Mutating a minibinder against a Granulicella heavy-metal-associated domain

The target was a heavy-metal-associated domain-containing protein from Granulicella, of which the sequence here may be a single domain. The binder was a helical miniprotein of 94 residues.

Target sequence: MIRRKFLGLMTIVGAGGLASLKAAKALDTQNAAYKVTGFTCITCAVGLETVLQRKRGIVRVNATYPEAIATITYNPGLISEQTIIQTIKDLGFQAQAINRS

Starting binder: MDEFERFLKENADDEDILEKAQDFFEDVVRENGGGEAAERALRLAEEAVEEKMSKSEVSKRFNEKAAELREENEEVAEGAYLLKTAVILYLERS

The predicted pose of the binder on its target:
Amino acid sequence: MIRRKFLGLMTIVGAGGLASLKAAKALDTQNAAYKVTGFTCITCAVGLETVLQRKRGIVRVNATYPEAIATITYNPGLISEQTIIQTIKDLGFQAQAINRS
Amino acid sequence: MDEFERFLKENADDEDILEKAQDFFEDVVRENGGGEAAERALRLAEEAVEEKMSKSEVSKRFNEKAAELREENEEVAEGAYLLKTAVILYLERS
């Protein structure tokens, strides 16, 4: 058992690696907001939320209809804003960043 | 509580999401009419899975279909967007 517990240690090393990455990304989140062109019903907005929420690095997604605004909290070390925009485009929509006055 | 939102949140991780989405969509059609519209959307979902369409192609096809269906019934059109989402989730996992 003390024979280094190589298998257990490799599991611990893996867990340690994940914990290290998670800790770094949990402290560095950003918010993005987009006007989304192409929303024609509430289910479009919910679908966008559902697909985006499953992307690694997305912390929170909220999309509204008929306002057609998507608000995303994400970890920029895990996912880029360009990938978020591309995901919205892959769903058949267009995303324009909203300036906060 | 929105039934479409509840469905997607509860079933997004389910391997049977597509079958469950088809069942849910059929209930929407039963309540609102538009059986021909349901057949068109279900055929599209089957084609998307069989041909392993890209997310962009699935989205283009379903958005066009939903726009057509919306002229007949708005609830059925929303069901088509739910089917789109289920197809995309299914294809990403398979």

The site on the target ran from Thr40 and the cysteine pair Cys41 and Cys44 along a helix bearing Thr43, Val46, Gly47, Val51 and Arg54. Beside it lay the end of another helix, with Asp90 and Leu91. The binder faced this surface with helices 1, 4 and 5. All structures and outcomes here came from computation, and no affinity was measured. Each round mutated the incumbent, the best design up to that point, and was compared with it.

Round 1. T85D changed a helix 5 threonine that rested against the target's Gly47. Binding was predicted to weaken sharply, and the starting design remained the incumbent. The variant could not be placed reliably on the target. Glycine leaves a helix backbone exposed to close approach, and a carboxylate pressed there would probably shed water without finding a compensating charge.

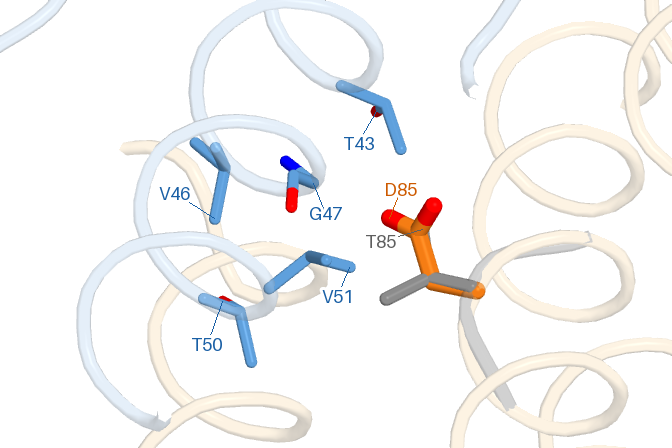
T85D overlaid on the incumbent's pose near target Gly47 and Val51, with the old side chain gray, the new one orange and target residues blue. Each close-up shows one of several predicted models, with close polar atoms joined by dashes; the description keeps to bonds found in a majority of the models.

Round 2. K55R/S59A/T85V altered the binder's Lys55, which grazed target Asp90; Ser59, which hydrogen-bonded to the Asp90 backbone and touched Leu91; and Thr85, over Gly47. The set was predicted to weaken binding greatly and was dropped. No dependable binding mode emerged. Both S59A and T85V removed a hydroxyl, and Ser59's lost hydrogen bond was a plausible cost, though the mutations were not separated.

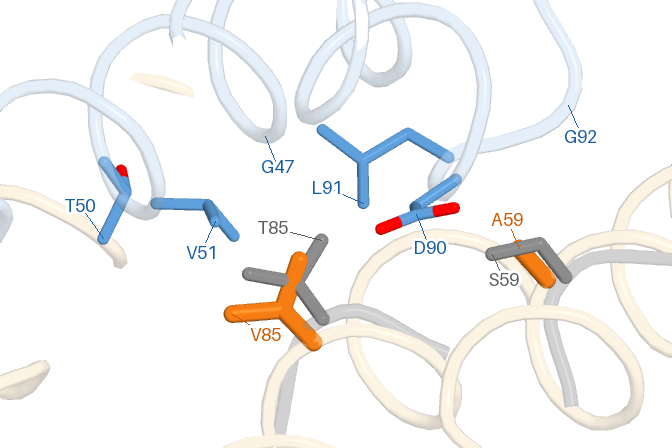
T85V and S59A on the incumbent's pose, with target Gly47, Val51, Asp90 and Leu91.

Round 3. F4D replaced a helix 1 phenylalanine that only brushed target Thr43. Predicted binding fell steeply, leaving the incumbent in place. The complex became uncertain, which so slight a contact did not explain. The ring may have supported the binder's own helical packing, a job aspartate does poorly.

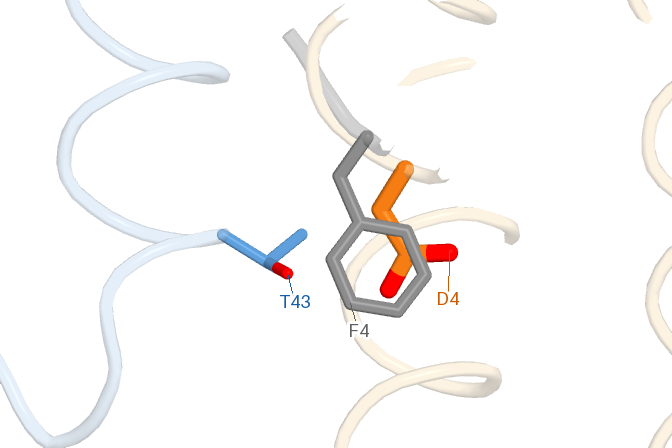
F4D beside target Thr43.

Round 4. E78S/L82Q/T85H fell entirely within helix 5. Glu78 had touched target Cys41 and hydrogen-bonded to Thr43, Leu82 had skimmed Thr43, and Thr85 had covered Gly47. Much weaker binding was predicted, and none was kept. With no trustworthy arrangement to inspect, one could only suspect that histidine crowded Gly47, or that the other mutations loosened the fit around Thr43.

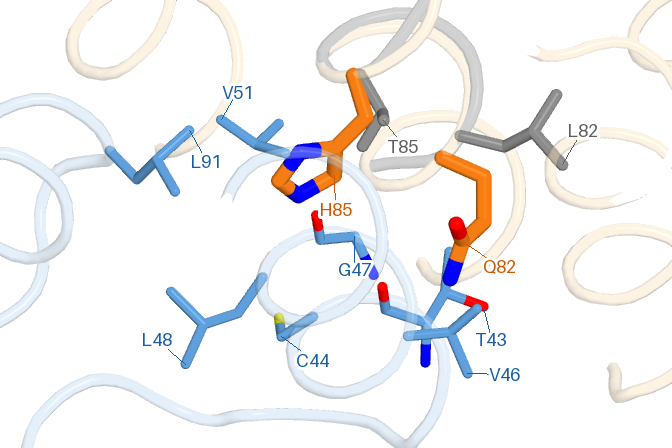
T85H and L82Q on the incumbent's pose, with target Thr43, Val46, Gly47 and Val51.

Round 5. E5R/Y81Q/L89D changed Glu5, which leaned on target Val46; Tyr81, which hydrogen-bonded to Thr40 and covered Cys41, Thr43 and Cys44; and Leu89, lightly touching Thr50 and Arg54. Together they were predicted to weaken binding severely, so the incumbent stood. The binder's position was unresolved. Glutamine can form hydrogen bonds but lacks a ring's broad surface, making Y81Q a reasonable, unproven suspect.

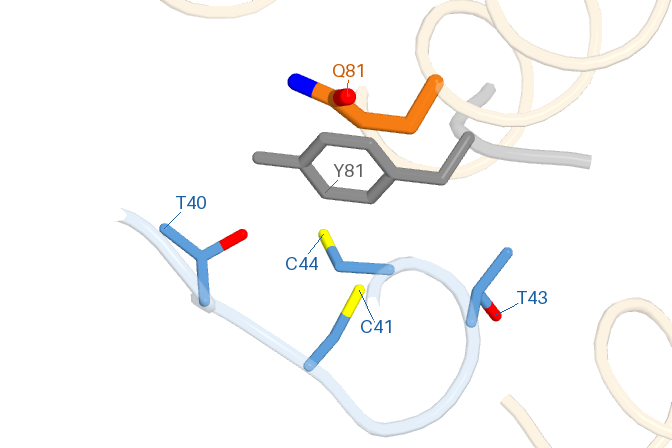
Y81Q with target Thr40, Cys41, Thr43 and Cys44.

Round 6. E78R/Y81W/K84E replaced Glu78 and Tyr81, both by the target's cysteine pair, and Lys84, which lay along Leu91 and hydrogen-bonded to its backbone. The prediction was for far weaker binding, and the variant was set aside. It had no credible placement. Tryptophan kept an aromatic surface but lost the tyrosine hydroxyl, while two charges were reversed at once, so any of the three might have been responsible.

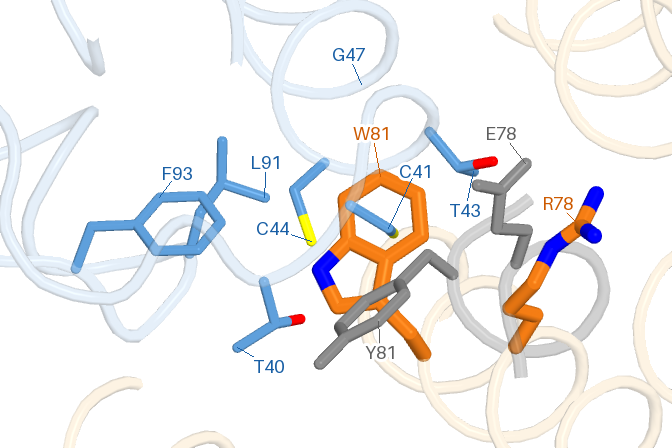
Y81W and E78R with target Thr40, Cys41, Thr43, Cys44 and Leu91.

Round 7. T85K put lysine in place of the threonine facing target Gly47. This was predicted to weaken binding drastically and was not retained. No settled complex was found. Since both charges had now fared badly here as single mutations, the spot probably called for a compact, uncharged side chain.

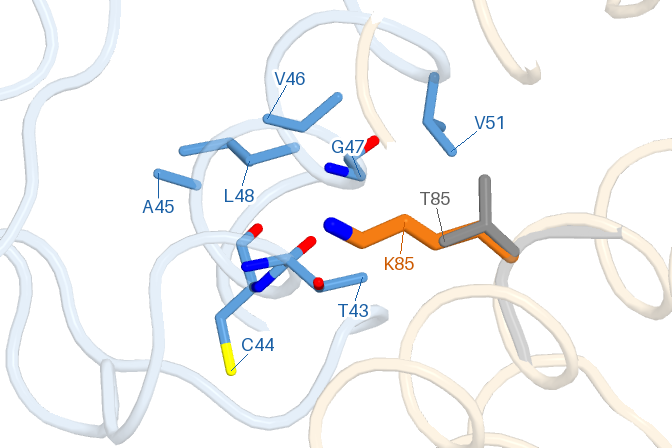
T85K on the incumbent's pose, with target Cys44, Val46, Gly47 and Val51.

Round 8. E5M/R70Y/T85Q changed Glu5 by target Val46, Thr85 by Gly47, and Arg70, which reached from helix 4 to touch Thr40 and hydrogen-bond to its backbone. A large loss of binding was predicted, and the incumbent held. The docking was unreliable. Tyrosine may have lacked arginine's flexible reach, or glutamine may have been too long for the space over Gly47.

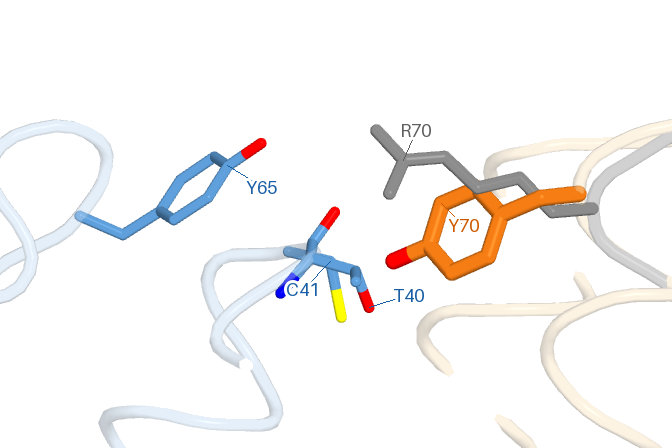
R70Y on the incumbent's pose, with target Thr40, Cys41 and Tyr65.

Round 9. S59V exchanged the serine that touched target Leu91 and hydrogen-bonded to the backbone of Asp90. Alone, it was predicted to weaken binding greatly, and serine stayed. The variant found no convincing position. Backbone carbonyls at a helix end often need a hydrogen-bond donor, and valine likely took one away while adding branched bulk.

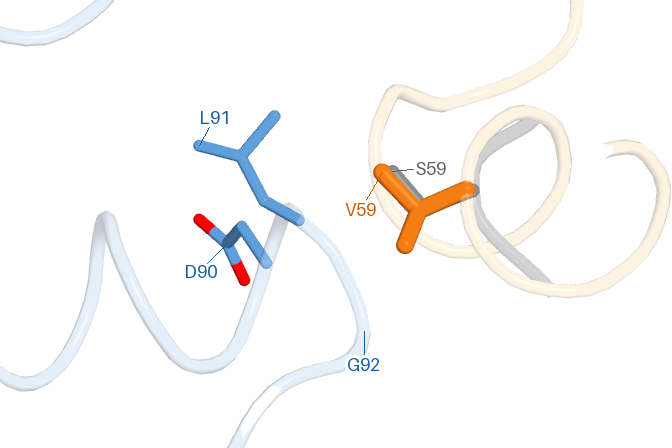
S59V on the incumbent's pose, with target Asp90, Leu91 and Gly92.

Round 10. K55R/L82I/R93K made conservative swaps at binder residues that had only fleeting contact with target Asp90, Thr43 and Arg54, respectively. Predicted binding dropped sharply, and all were discarded. The complex was again poorly defined. The old contacts offered no explanation, though the starting interface may simply have been fragile.

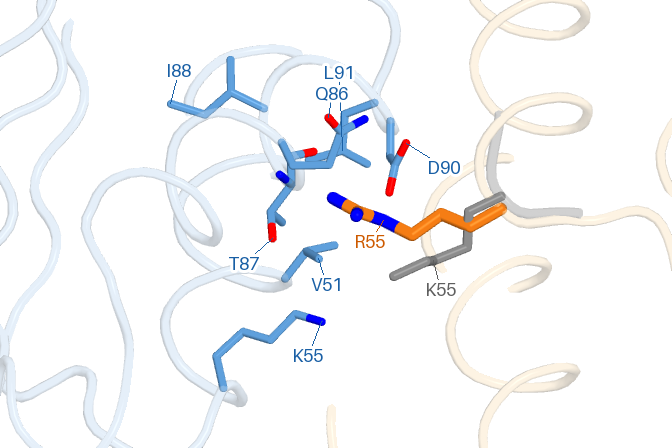
Binder K55R on the incumbent's pose, with the target's Lys55, Thr87, Asp90 and Leu91.

Round 11. K84A shortened the lysine that lay against target Leu91 and hydrogen-bonded to its backbone. It was predicted to weaken binding, though less drastically than the preceding variants, and was not adopted. Ala84 made no lasting contact, and the hydrogen bond from binder Ser56 to target Asp90 disappeared too. Lysine apparently served twice, covering the leucine with its hydrocarbon stem and reaching the backbone with its amine.

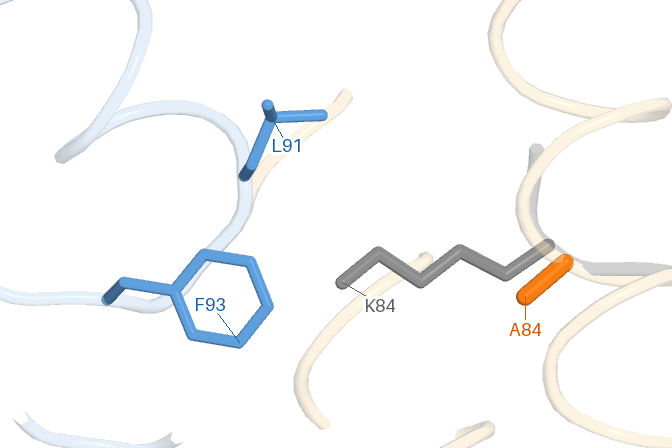
K84A with target Leu91 and Phe93.

Round 12. D13Q/S59I/E78Y replaced Asp13, a loop residue salt-bridged to target Arg54; Ser59, at Asp90 and Leu91; and Glu78, at Cys41 and Thr43. Binding was predicted to be much weaker, so nothing carried forward. No firm pose resulted. Isoleucine probably repeated valine's problem at position 59, but the lost charge at 13 or the new ring at 78 could also have mattered.

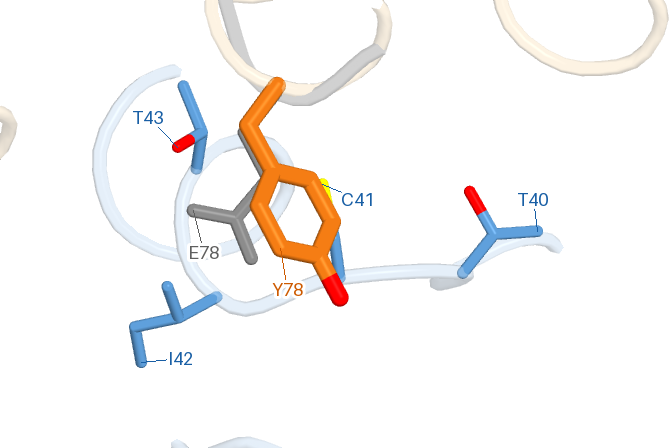
E78Y on the incumbent's pose, with target Thr40, Cys41, Ile42 and Thr43.

Round 13. Y81Q/K84E/R93H changed Tyr81 over the target's cysteines, Lys84 at Leu91, and Arg93 at the fringe near Arg54. The combination was predicted to weaken binding heavily, and the starting design persisted. Its placement was doubtful. Glutamate cannot donate lysine's hydrogen bond to a backbone carbonyl, and the loss of the tyrosine ring may have compounded that.

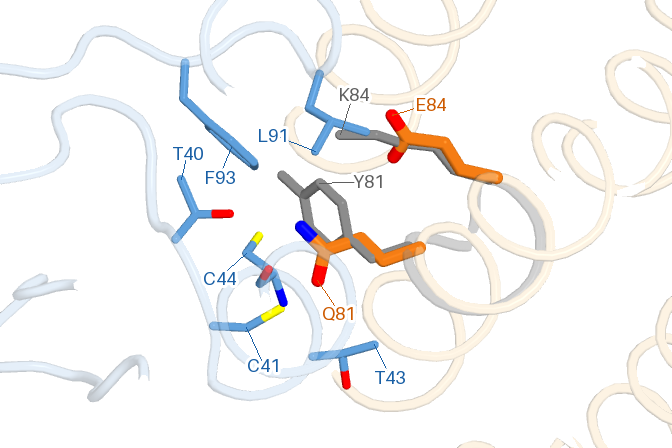
Y81Q and K84E on the incumbent's pose, with target Thr40, Cys41, Cys44, Leu91 and Phe93.

Round 14. E5A trimmed the helix 1 glutamate that leaned on target Val46. It was predicted to strengthen binding greatly and became the incumbent. Ala5 itself scarcely reached Val46, but binder Lys9 now met that valine and Ala12 met Arg54. Glu78 hydrogen-bonded to Thr43 through its backbone instead of its side chain. Removing a long, charged residue beside a hydrophobic one probably let helix 1 settle more comfortably, and alanine also favors helices.

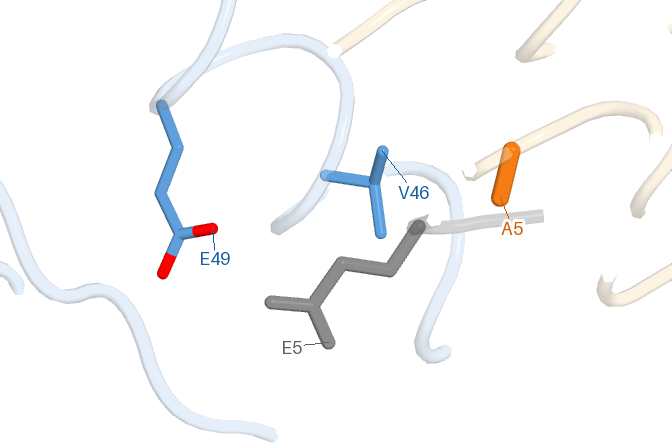
E5A with target Val46 and Glu49.

Round 15. A5D/L82F/K84E altered the new Ala5 near target Val46; Leu82, now resting on Thr43 and Val46; and Lys84, still at Leu91. Far weaker binding was predicted, and the E5A design stayed on. No reliable complex formed. Aspartate returned a negative charge beside Val46, phenylalanine added bulk, and glutamate removed a donor, all plausible costs that could not be told apart.

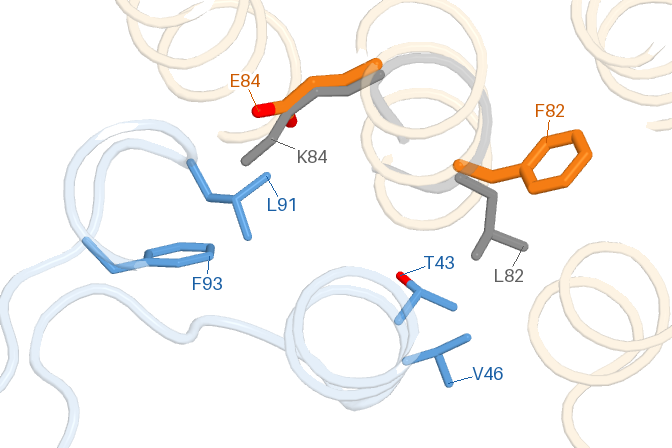
K84E and L82F on the incumbent's pose, with target Thr43, Val46, Leu91 and Phe93.

Round 16. D2P/K9R/K55P changed Asp2, which had no persistent target contact; Lys9, which touched Val46; and the binder's Lys55, now salt-bridged to Asp90 but also close to the target's own Lys55. The trio was predicted to strengthen binding and took over as incumbent.  Arg9 kept the Val46 contact and added a salt bridge to Glu49. Pro55 only grazed Asp90, giving up both the salt bridge and the like-charge pairing, and Pro2 stayed clear of the target. Binder Ala5 now nestled against Ile42 and Val46, and Leu8 against Val46, while the Ala12 contact with Arg54 and the hydrogen bonds from Ser56 to Asp90 and Glu78 to Thr43 were lost. The new ion pair, reduced repulsion or prolines steadying the helix starts could each have helped, but none was tested alone.

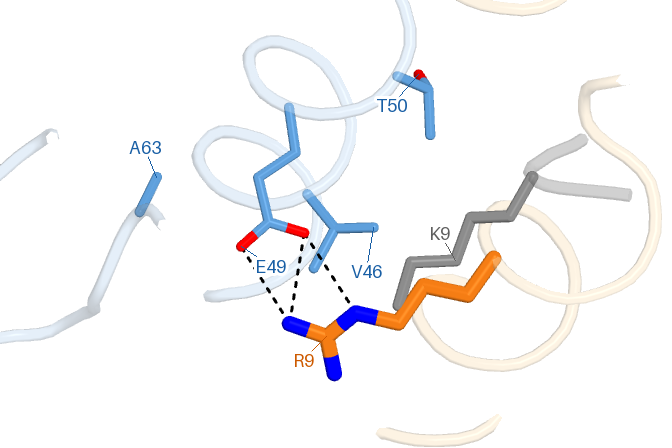
K9R with target Val46, Glu49, Thr50 and Ala63.

Round 17. N63R/E78Q/R93Q replaced Asn63, which brushed target Leu91 and Gly92; Glu78, which touched Cys41; and Arg93, close to the like-charged Arg54. Predicted binding was essentially unchanged, and the incumbent was kept. Arg63 skimmed Gly92, Gln78 still met Cys41, and Gln93 lightly touched Arg54. Hydrogen bonds involving backbone atoms appeared from binder Ala12 to Arg54, Ser56 to Asp90 and Ser59 to Leu91, while Tyr81 lost contact with Cys41. Either these positions were tolerant or the effects cancelled.

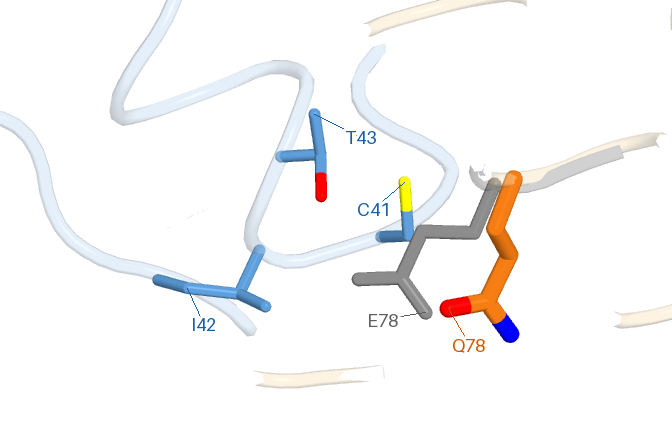
E78Q with target Cys41, Ile42 and Thr43.

The best design was that of round 16, carrying D2P/E5A/K9R/K55P. Its interface was modelled with confidence, and it was predicted to bind far more strongly than the start.

Final binder: MPEFARFLRENADDEDILEKAQDFFEDVVRENGGGEAAERALRLAEEAVEEKMSPSEVSKRFNEKAAELREENEEVAEGAYLLKTAVILYLERS

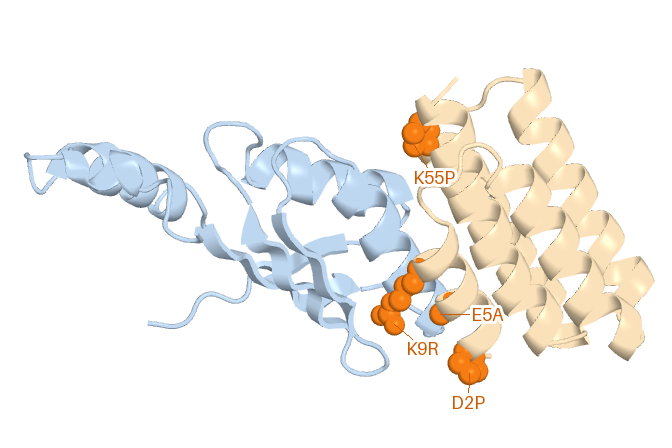
The final complex, with the target pale blue, the binder pale orange and side chains that differ from the start as orange spheres.

The predictions favored a binder that kept a compact, uncharged Thr85 over the target's Gly47, a small hydrogen-bond donor, Ser59, at the Asp90 backbone, and a long donor, Lys84, along Leu91. They also favored small, nonpolar Ala5 against Ile42 and Val46. Single mutations supported each of these choices.

Other preferences rested on the modelled contacts and on combined mutations. The binder's Tyr81 spread its ring over the cysteine pair and, with Arg70, hydrogen-bonded to target Thr40. Its Leu8 covered Val46, and Ile88 and Leu89 covered Val51. At the edge, complementary charges paired binder Arg9 with target Glu49 and binder Asp13 with target Arg54.

The predictions argued against charge at binder position 85, branched hydrophobic residues at 59, shortening Lys84, and an acidic side chain beside the target's Val46. They also cautioned against putting aspartate in place of binder Phe4, however little that ring touched the target.